A glutamate on a loop of 2-isopropylmalate synthase from Euryarchaeota is the landmark of the site studied here, a surface that mixes charged residues with hydrophobic ones. The binder is an antibody Fv. All structures and binding effects described below are computed, and none has been measured.

Target sequence: MDAVINAIRRAVSACAEDVILEEYHVDAVTGGTDALVEVRVKLSKEGKSITASGARTDIIMASVEAVMNGLNRLIREE

Starting design: VH: EVQLLQSGAELVRPGALVKLSCKASGFTFTKLYFHWVKQRPEQGLEWFGWIRPSKGRTIYDPKFQGKASITADTSSNTAYLQLSSLTSEDTAVYYCAGSRTTERHLAYWGQGTSVTVSS VL: DVLMTQTPLSLPVSLGDQASISCRSSQSYVDLFGNFVLEWYLQKPGQSPKLLIYKASNRFSGVPDRFSGSGSGTDFTLKISRVEAEDLGVYYCFQNAHSPSTFGGGTKLEIK

The two are predicted to dock like this:
Amino acid sequence: MDAVINAIRRAVSACAEDVILEEYHVDAVTGGTDALVEVRVKLSKEGKSITASGARTDIIMASVEAVMNGLNRLIREE
Amino acid sequence: EVQLLQSGAELVRPGALVKLSCKASGFTFTKLYFHWVKQRPEQGLEWFGWIRPSKGRTIYDPKFQGKASITADTSSNTAYLQLSSLTSEDTAVYYCAGSRTTERHLAYWGQGTSVTVSS
Amino acid sequence: DVLMTQTPLSLPVSLGDQASISCRSSQSYVDLFGNFVLEWYLQKPGQSPKLLIYKASNRFSGVPDRFSGSGSGTDFTLKISRVEAEDLGVYYCFQNAHSPSTFGGGTKLEIK
Repeated sequence: MDAVINAIRRAVSACAEDVILEEYHVDAVTGGTDALVEVRVKLSKEGKSITASGARTDIIMASVEAVMNGLNRLIREE
Repeated sequence: EVQLLQSGAELVRPGALVKLSCKASGFTFTKLYFHWVKQRPEQGLEWFGWIRPSKGRTIYDPKFQGKASITADTSSNTAYLQLSSLTSEDTAVYYCAGSRTTERHLAYWGQGTSVTVSS
Repeated sequence: DVLMTQTPLSLPVSLGDQASISCRSSQSYVDLFGNFVLEWYLQKPGQSPKLLIYKASNRFSGVPDRFSGSGSGTDFTLKISRVEAEDLGVYYCFQNAHSPSTFGGGTKLEIK
């Protein structure tokens, strides 16, 4: 978990102020010889909540993708 | 230094309406959130809601929707709490509290306004 | 709503004692940087509340280092390493992550 947090911090530090991670879920997605990891997050800011996901072979990258997708949607709704 | 100065005590009758004010100084008004907190006599603290003046966005505790209306006036650097249909349950001290829009913690507190509802 | 449960409700101490106050939340919330969103406030007699601790363990500006916050998940503790007379009052934990924001019921720190 610390590695995921550090990767998120490096990727999102300026745009992530005052955002709450309300939910974090990890699922394995089967497929061929390389399994994917799907991460689903629920982010909130100023009373608004967004659910977003990411899928990669690496849980850290899937987590970063999910958070970035969620942040992009929160920012657009400002 | 950020200061929040609240309006004076109110003695009002049941069914009346009162509008409390919270004037901010020492920081950019539109870069603050303003929160309202109720404390009944010898009771704990109860959060009502908050406003972001720059966008007029408000969030309320559902228990106080219809009772409370939170507004702000950027030209006077003042946040307001309006309470309607007052009952004895509304007798309390009402605090305004401020946080910077980049932080969540309530760093700045007004002195409180006492509202007494008597028949 | 997130329920915040404080224990004890009243904490009598002698000056110089260590004091420990517990807060348990019905849900846990973190920001994107892993900080738990939990705050501690002190309301001294006749005064407005004042911020002591934010993000579970960060002391606010001007707060003496005898105050420390700790905890994770849903279990949080405020400690005062050596109680002074100016520390008397009611301590509240507070979550400002999930609407509606909620205070704990308070813990009264008193002498004797």

Residues are numbered sequentially along each chain, not by an antibody convention. At the start, heavy-chain Tyr33, Trp50, Arg52 and Arg57 surround that glutamate, target Glu46, while the light-chain CDR-L1 loop lies along target Val19 to Glu22.

## Candidate 1: light-chain Val30

Light-chain Val30 rests against target Leu21, and their backbones share a hydrogen bond. What happens on mutating Val30 to Gly?

Prediction: The candidate ranks worse than the starting design, and no reliable pose emerges. Glycine can still form backbone hydrogen bonds, but losing the side chain probably costs packing and loosens the loop.

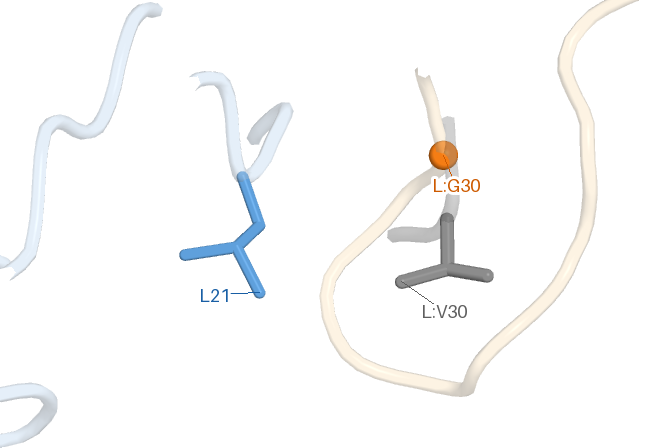
Light-chain Val30 to Gly beside target Leu21, with the old side chain in gray, the new residue in orange and the target in blue. Here and below, any dashes link polar atoms that lie close in one sampled model; the text goes by what most predictions agree on, which may be fewer bonds.

## Candidate 2: heavy-chain Tyr33

Heavy-chain Tyr33, in CDR-H1, lies against target Glu46 and hydrogen-bonds to it. Does Tyr33 to Phe, which removes the hydroxyl, make a difference?

Prediction: Predicted binding is essentially unchanged, so the starting design stays. The ring still meets Glu46, suggesting that the hydrogen bond adds little, perhaps because water can replace it.

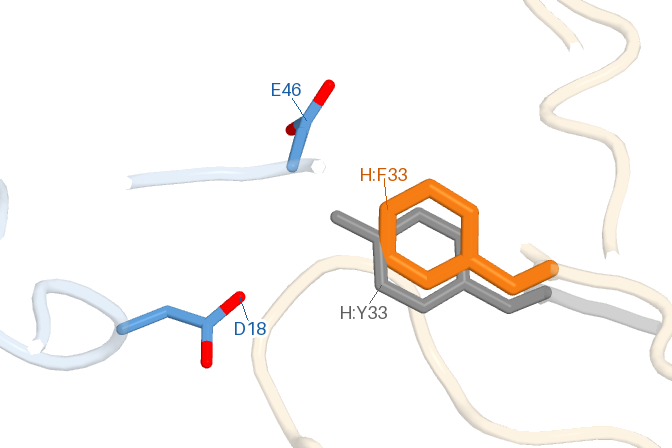
Heavy-chain Tyr33 to Phe, with target Asp18 and Glu46.

## Candidate 3: CDR-H2 and CDR-L1

Heavy-chain Lys55 forms a salt bridge with target Glu78. Light-chain Leu32 nestles among target Ala16, Val19, Val67 and Leu71, with a backbone hydrogen bond to Val19. How do Lys55 to Arg and Leu32 to Tyr fare together?

Prediction: The pair ranks far worse and cannot be placed on the target with confidence. Arginine keeps the positive charge, so the likelier culprit is a bulky, more polar tyrosine in a hydrophobic patch, though neither mutation is tested alone.

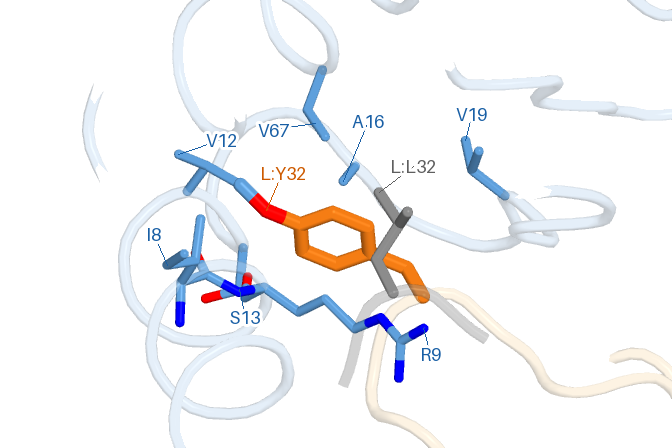
Light-chain Leu32 to Tyr, with target residues including Ala16, Val19 and Val67.

## Candidate 4: three loops

Heavy-chain Arg104 touches target Asp18 and Ile20, forming a salt bridge with Asp18 and a hydrogen bond to its backbone. Heavy-chain Lys55 pairs with target Glu78, and light-chain Val30 with target Leu21. What follows from combining Arg104 to Tyr, Lys55 to Phe and Val30 to Lys?

Prediction: Predicted binding is much weaker, with no dependable pose. Removing cations that face acidic residues could be responsible, as could placing a charge beside Leu21.

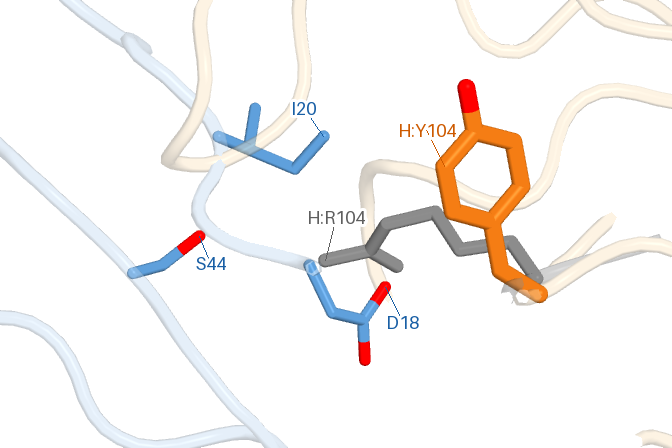
Heavy-chain Arg104 to Tyr, overlaid on the earlier design's pose near target Asp18, Ile20 and Ser44.

## Candidate 5: heavy-chain Thr101

Heavy-chain Thr101, in CDR-H3, only grazes target Asp18. What does Thr101 to Ser do?

Prediction: It ranks about the same and is not kept. Serine grazes Asp18 too, so the missing methyl group apparently matters little.

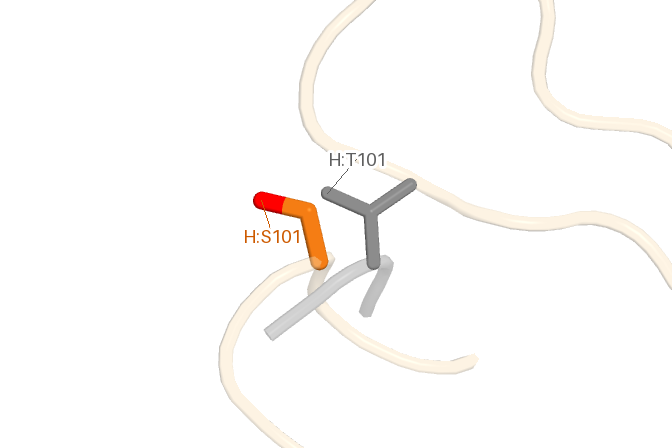
Heavy-chain Thr101 to Ser, with no target residue close enough to be drawn.

## Candidate 6: CDR-H3 and CDR-L1

Light-chain Phe33 leans on target Arg9 and Ala16, its backbone hydrogen-bonding to Arg9, and light-chain Gly34 brushes target Ile5. Heavy-chain Arg104 holds target Asp18 and Ile20. What about Phe33 to Tyr, Gly34 to Pro and Arg104 to Ser?

Prediction: The combination is expected to hurt badly, and its placement is uncertain. Proline may distort CDR-L1, and serine lacks arginine's reach and charge, but these effects cannot be separated.

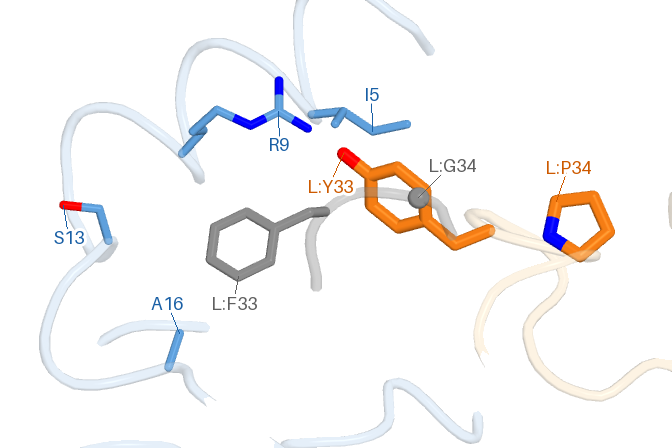
Light-chain Phe33 to Tyr and Gly34 to Pro, overlaid on the earlier design's pose near target Ile5, Arg9, Ser13 and Ala16.

## Candidate 7: CDR-H1 and CDR-H3

Heavy-chain Tyr33 contacts target Glu46 through its ring and hydroxyl, while heavy-chain Thr102 sits against target Glu17. How does the design respond to Tyr33 to Lys with Thr102 to Asn?

Prediction: It ranks better and becomes the running best, carrying both mutations forward. Lys33 only skims target Asp18 and Glu46, and Asn102 skims target Glu17, Asp18 and Lys45. Elsewhere, light-chain Lys55 gains a salt bridge with Glu17, while heavy-chain Arg104 loses its bridge with Asp18. Extra positive charge may suit this acidic area, but such faint contacts do not establish the cause.

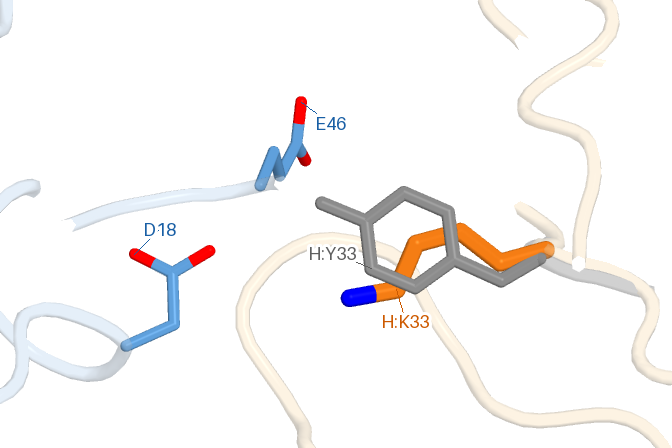
Heavy-chain Tyr33 to Lys, with target Asp18 and Glu46.

## Candidate 8: light-chain Ser99

Light-chain Ser99, in CDR-L3, makes no lasting contact with the target. Does Ser99 to Phe change anything?

Prediction: Predicted binding is improved, and Phe99 joins the running best. Its ring settles against target Glu46 and Gly47, probably covering loop surface that serine is too short to reach.

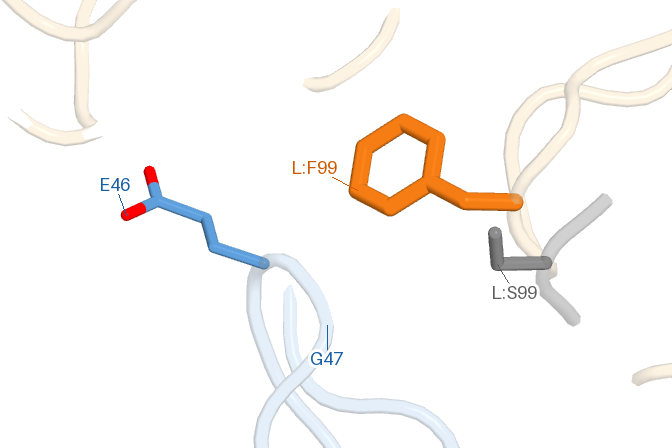
Light-chain Ser99 to Phe, with target Glu46 and Gly47.

## Candidate 9: light-chain Ala97

Nearby, light-chain Ala97 sits against target Ile20. What comes of Ala97 to Met, a longer hydrophobic side chain?

Prediction: This candidate ranks far worse than the running best. Methionine hardly meets Ile20, and contacts shift elsewhere: heavy-chain Lys55 loses a hydrogen bond to the backbone of target Glu78, while heavy-chain Arg104 regains its bridge with target Asp18. The space probably fits only a small residue, so extra bulk may displace the binder.

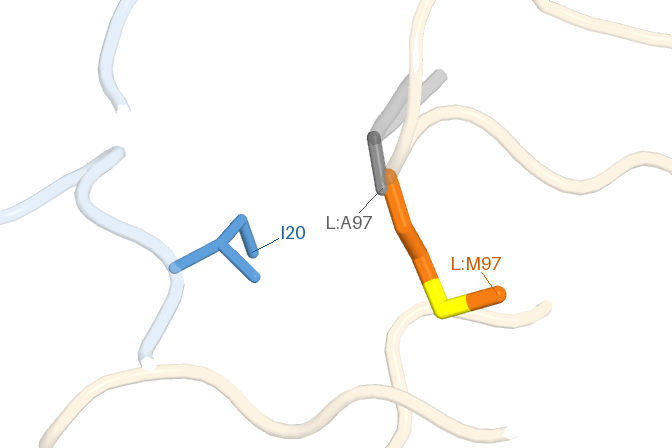
Light-chain Ala97 to Met, with target Ile20.

## Candidate 10: one site in each chain

Heavy-chain Arg52 forms salt bridges with target Glu46 and Glu78 but lies near the like charge of target Lys45. Light-chain Val30 keeps its backbone bond with target Leu21. What is the effect of Arg52 to His with Val30 to Met?

Prediction: Predicted binding is reduced. His52 scarcely reaches Glu46, while Met30 preserves the backbone bond. Heavy-chain Lys55 picks up bridges to Glu46 and Glu78, and light-chain Lys55 loses its bridge to target Glu17. These mixed changes do not show which mutation is responsible.

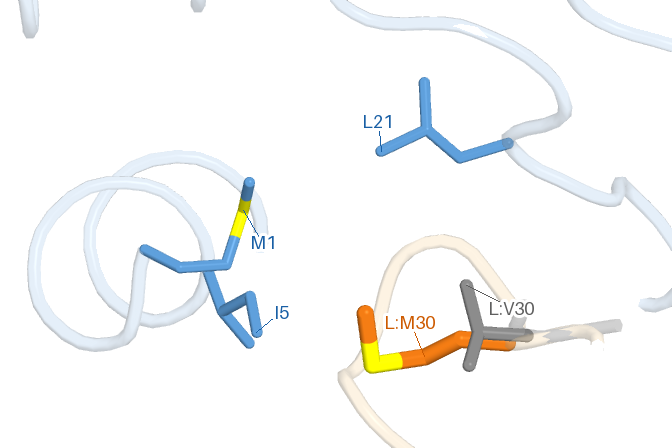
Light-chain Val30 to Met, with target Met1, Ile5 and Leu21.

## Candidate 11: heavy-chain Glu103

Heavy-chain Glu103 lightly touches another acid, target Asp18. What does the charge reversal Glu103 to Lys bring?

Prediction: The ranking hardly moves, and the running best stays. Lys103 forms a salt bridge with target Glu17, but light-chain Lys55 loses its own and some packing disappears elsewhere. Exchanging one partner of Glu17 for another may yield no net gain.

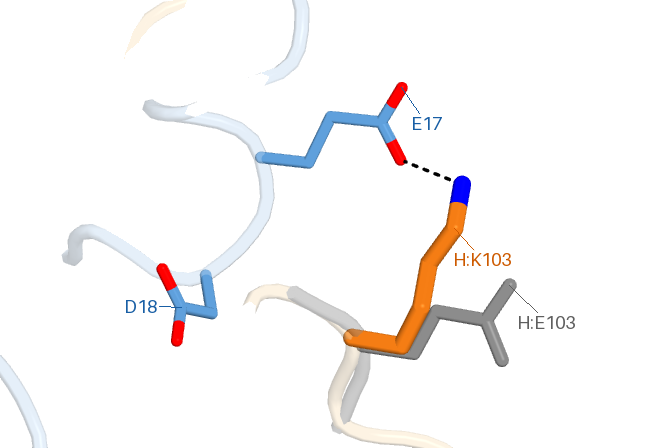
Heavy-chain Glu103 to Lys, with target Glu17 and Asp18.

## Candidate 12: an arginine and a leucine

Heavy-chain Arg52 bridges target Glu46 and Glu78. Light-chain Leu32 bonds to the backbone of target Val19 and fits among Val19, Leu21, Val67 and Leu71. Where do Arg52 to Ser and Leu32 to His leave the design?

Prediction: Predicted binding is far weaker, and no trustworthy pose results. Serine cannot replace the salt bridges, and polar histidine probably suits the hydrophobic patch poorly. Either could contribute, although candidate 3 also casts suspicion on replacing Leu32.

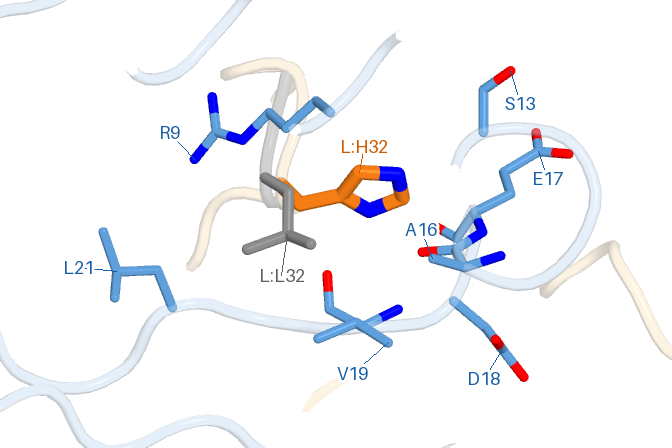
Light-chain Leu32 to His, with target residues including Ala16, Val19 and Leu21.

## Candidate 13: CDR-H2 and CDR-H3

In the heavy chain, Arg52 pairs with target Glu46 and Glu78 near target Lys45, Thr101 has no persistent contact, and Glu103 brushes target Asp18. What happens with Arg52 to His, Thr101 to Val and Glu103 to Lys together?

Prediction: Predicted binding is stronger, and all three enter the running best. His52 only grazes Glu46, which gains a salt bridge from heavy-chain Lys55. Lys103 pairs with target Glu17, Val101 has no steady partner, and light-chain Leu32 loses its backbone bond with target Val19.

Removing arginine may ease repulsion from Lys45, and valine may alter the shape of CDR-H3. Still, no single mutation earns the credit: Lys103 alone is neutral, His52 also appears in the lower-ranked candidate 10, and Val101 is never isolated.

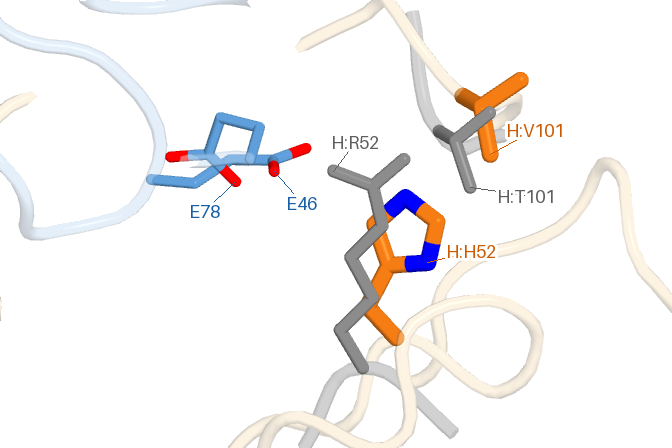
Heavy-chain Arg52 to His and Thr101 to Val, with target Glu46 and Glu78.

## Candidate 14: three polar residues

Heavy-chain Arg57 hydrogen-bonds to the backbone of target Glu46 and lies against target Lys48, despite their like charges. Heavy-chain Asn102 now touches target Cys15 and hydrogen-bonds to target Lys45. Light-chain Asp31 skims target Glu17 and Val19 to Leu21. How do Arg57 to Trp, Asn102 to Arg and Asp31 to Ser fare?

Prediction: They rank far worse, without a convincing pose. Tryptophan may forfeit the backbone bond, or the new arginine may repel Lys45, but the cause remains unresolved.

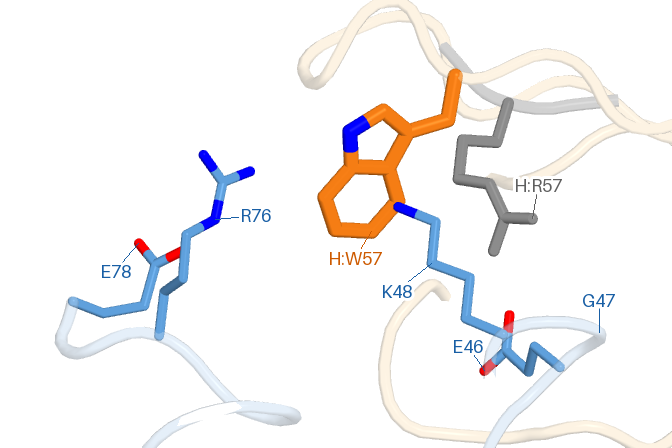
Heavy-chain Arg57 to Trp, with target residues including Glu46, Gly47 and Lys48.

## Candidate 15: light-chain Asp31

Light-chain Asp31 makes only glancing contact with target Glu17, Val19, Ile20 and Leu21. Does Asp31 to Thr matter?

Prediction: The mutation is expected to hurt. Threonine makes the same faint contacts, so they do not explain the result. Elsewhere some contacts form, while heavy-chain Asn102 loses its bond to target Lys45 and light-chain Val37 leaves Ile20. Aspartate may help set the loop's shape.

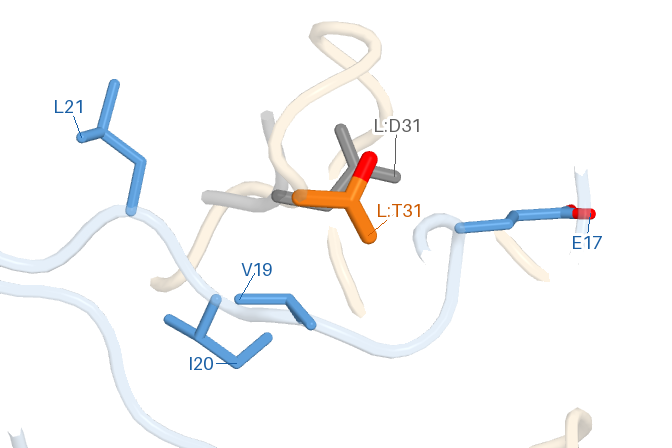
Light-chain Asp31 to Thr, with target Glu17, Val19, Ile20 and Leu21.

## Candidate 16: light-chain Ala97

Light-chain Ala97 still rests on target Ile20. What does a branched side chain do here, in Ala97 to Leu?

Prediction: Predicted binding is sharply reduced, and the pose cannot be settled. As with methionine, crowding against Ile20 is the likely reason.

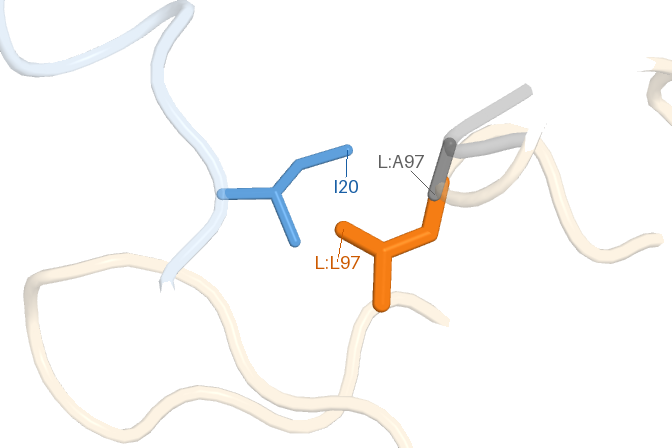
Light-chain Ala97 to Leu, with target Ile20.

## What this target wants

Candidate 13 is the overall best. It carries heavy-chain Tyr33 to Lys, Arg52 to His, Thr101 to Val, Thr102 to Asn and Glu103 to Lys, plus light-chain Ser99 to Phe. It ranks far better than the start, and its interface is predicted with moderate confidence.

Final design: VH: EVQLLQSGAELVRPGALVKLSCKASGFTFTKLKFHWVKQRPEQGLEWFGWIHPSKGRTIYDPKFQGKASITADTSSNTAYLQLSSLTSEDTAVYYCAGSRVNKRHLAYWGQGTSVTVSS VL: DVLMTQTPLSLPVSLGDQASISCRSSQSYVDLFGNFVLEWYLQKPGQSPKLLIYKASNRFSGVPDRFSGSGSGTDFTLKISRVEAEDLGVYYCFQNAHFPSTFGGGTKLEIK

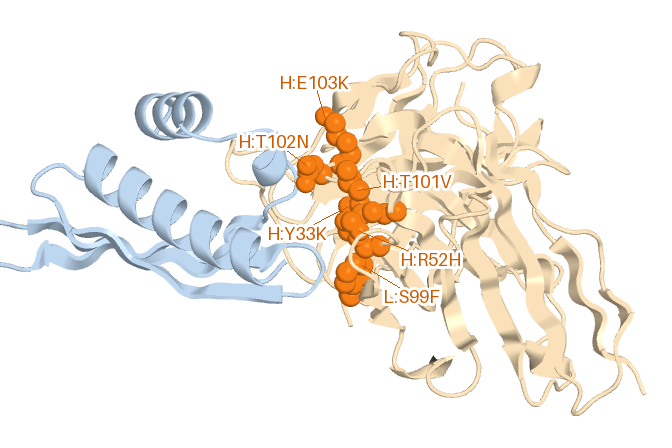
The final complex, with the target in pale blue, the binder in pale orange and side chains that differ from the start as orange spheres.

The predictions favor positive heavy-chain side chains opposite the target's acids. In the final model, Lys33 pairs with target Asp18 and Glu46, Lys55 with Glu46 and Glu78, and Lys103 with Glu17. Heavy-chain Arg57 and Arg104 hydrogen-bond to the target's backbone, and Asn102 offers a neutral polar partner to target Lys45. A new salt bridge need not help, however, if it displaces an existing one.

They also favor aromatic cover for target Glu46, from heavy-chain Trp50 and light-chain Phe99, the latter being the only mutation expected to help on its own. On the hydrophobic side, they favor keeping light-chain Leu32 against target Val19, Val67 and Leu71, light-chain Val30 along the backbone of target Leu21, and a small light-chain Ala97 against target Ile20.

In the light chain, the predictions argue against bulk at position 97, glycine at 30 and threonine at 31. Polar rings at light-chain position 32 and replacements of heavy-chain Arg57 or Arg104 also look risky, though that evidence comes only from combined mutations.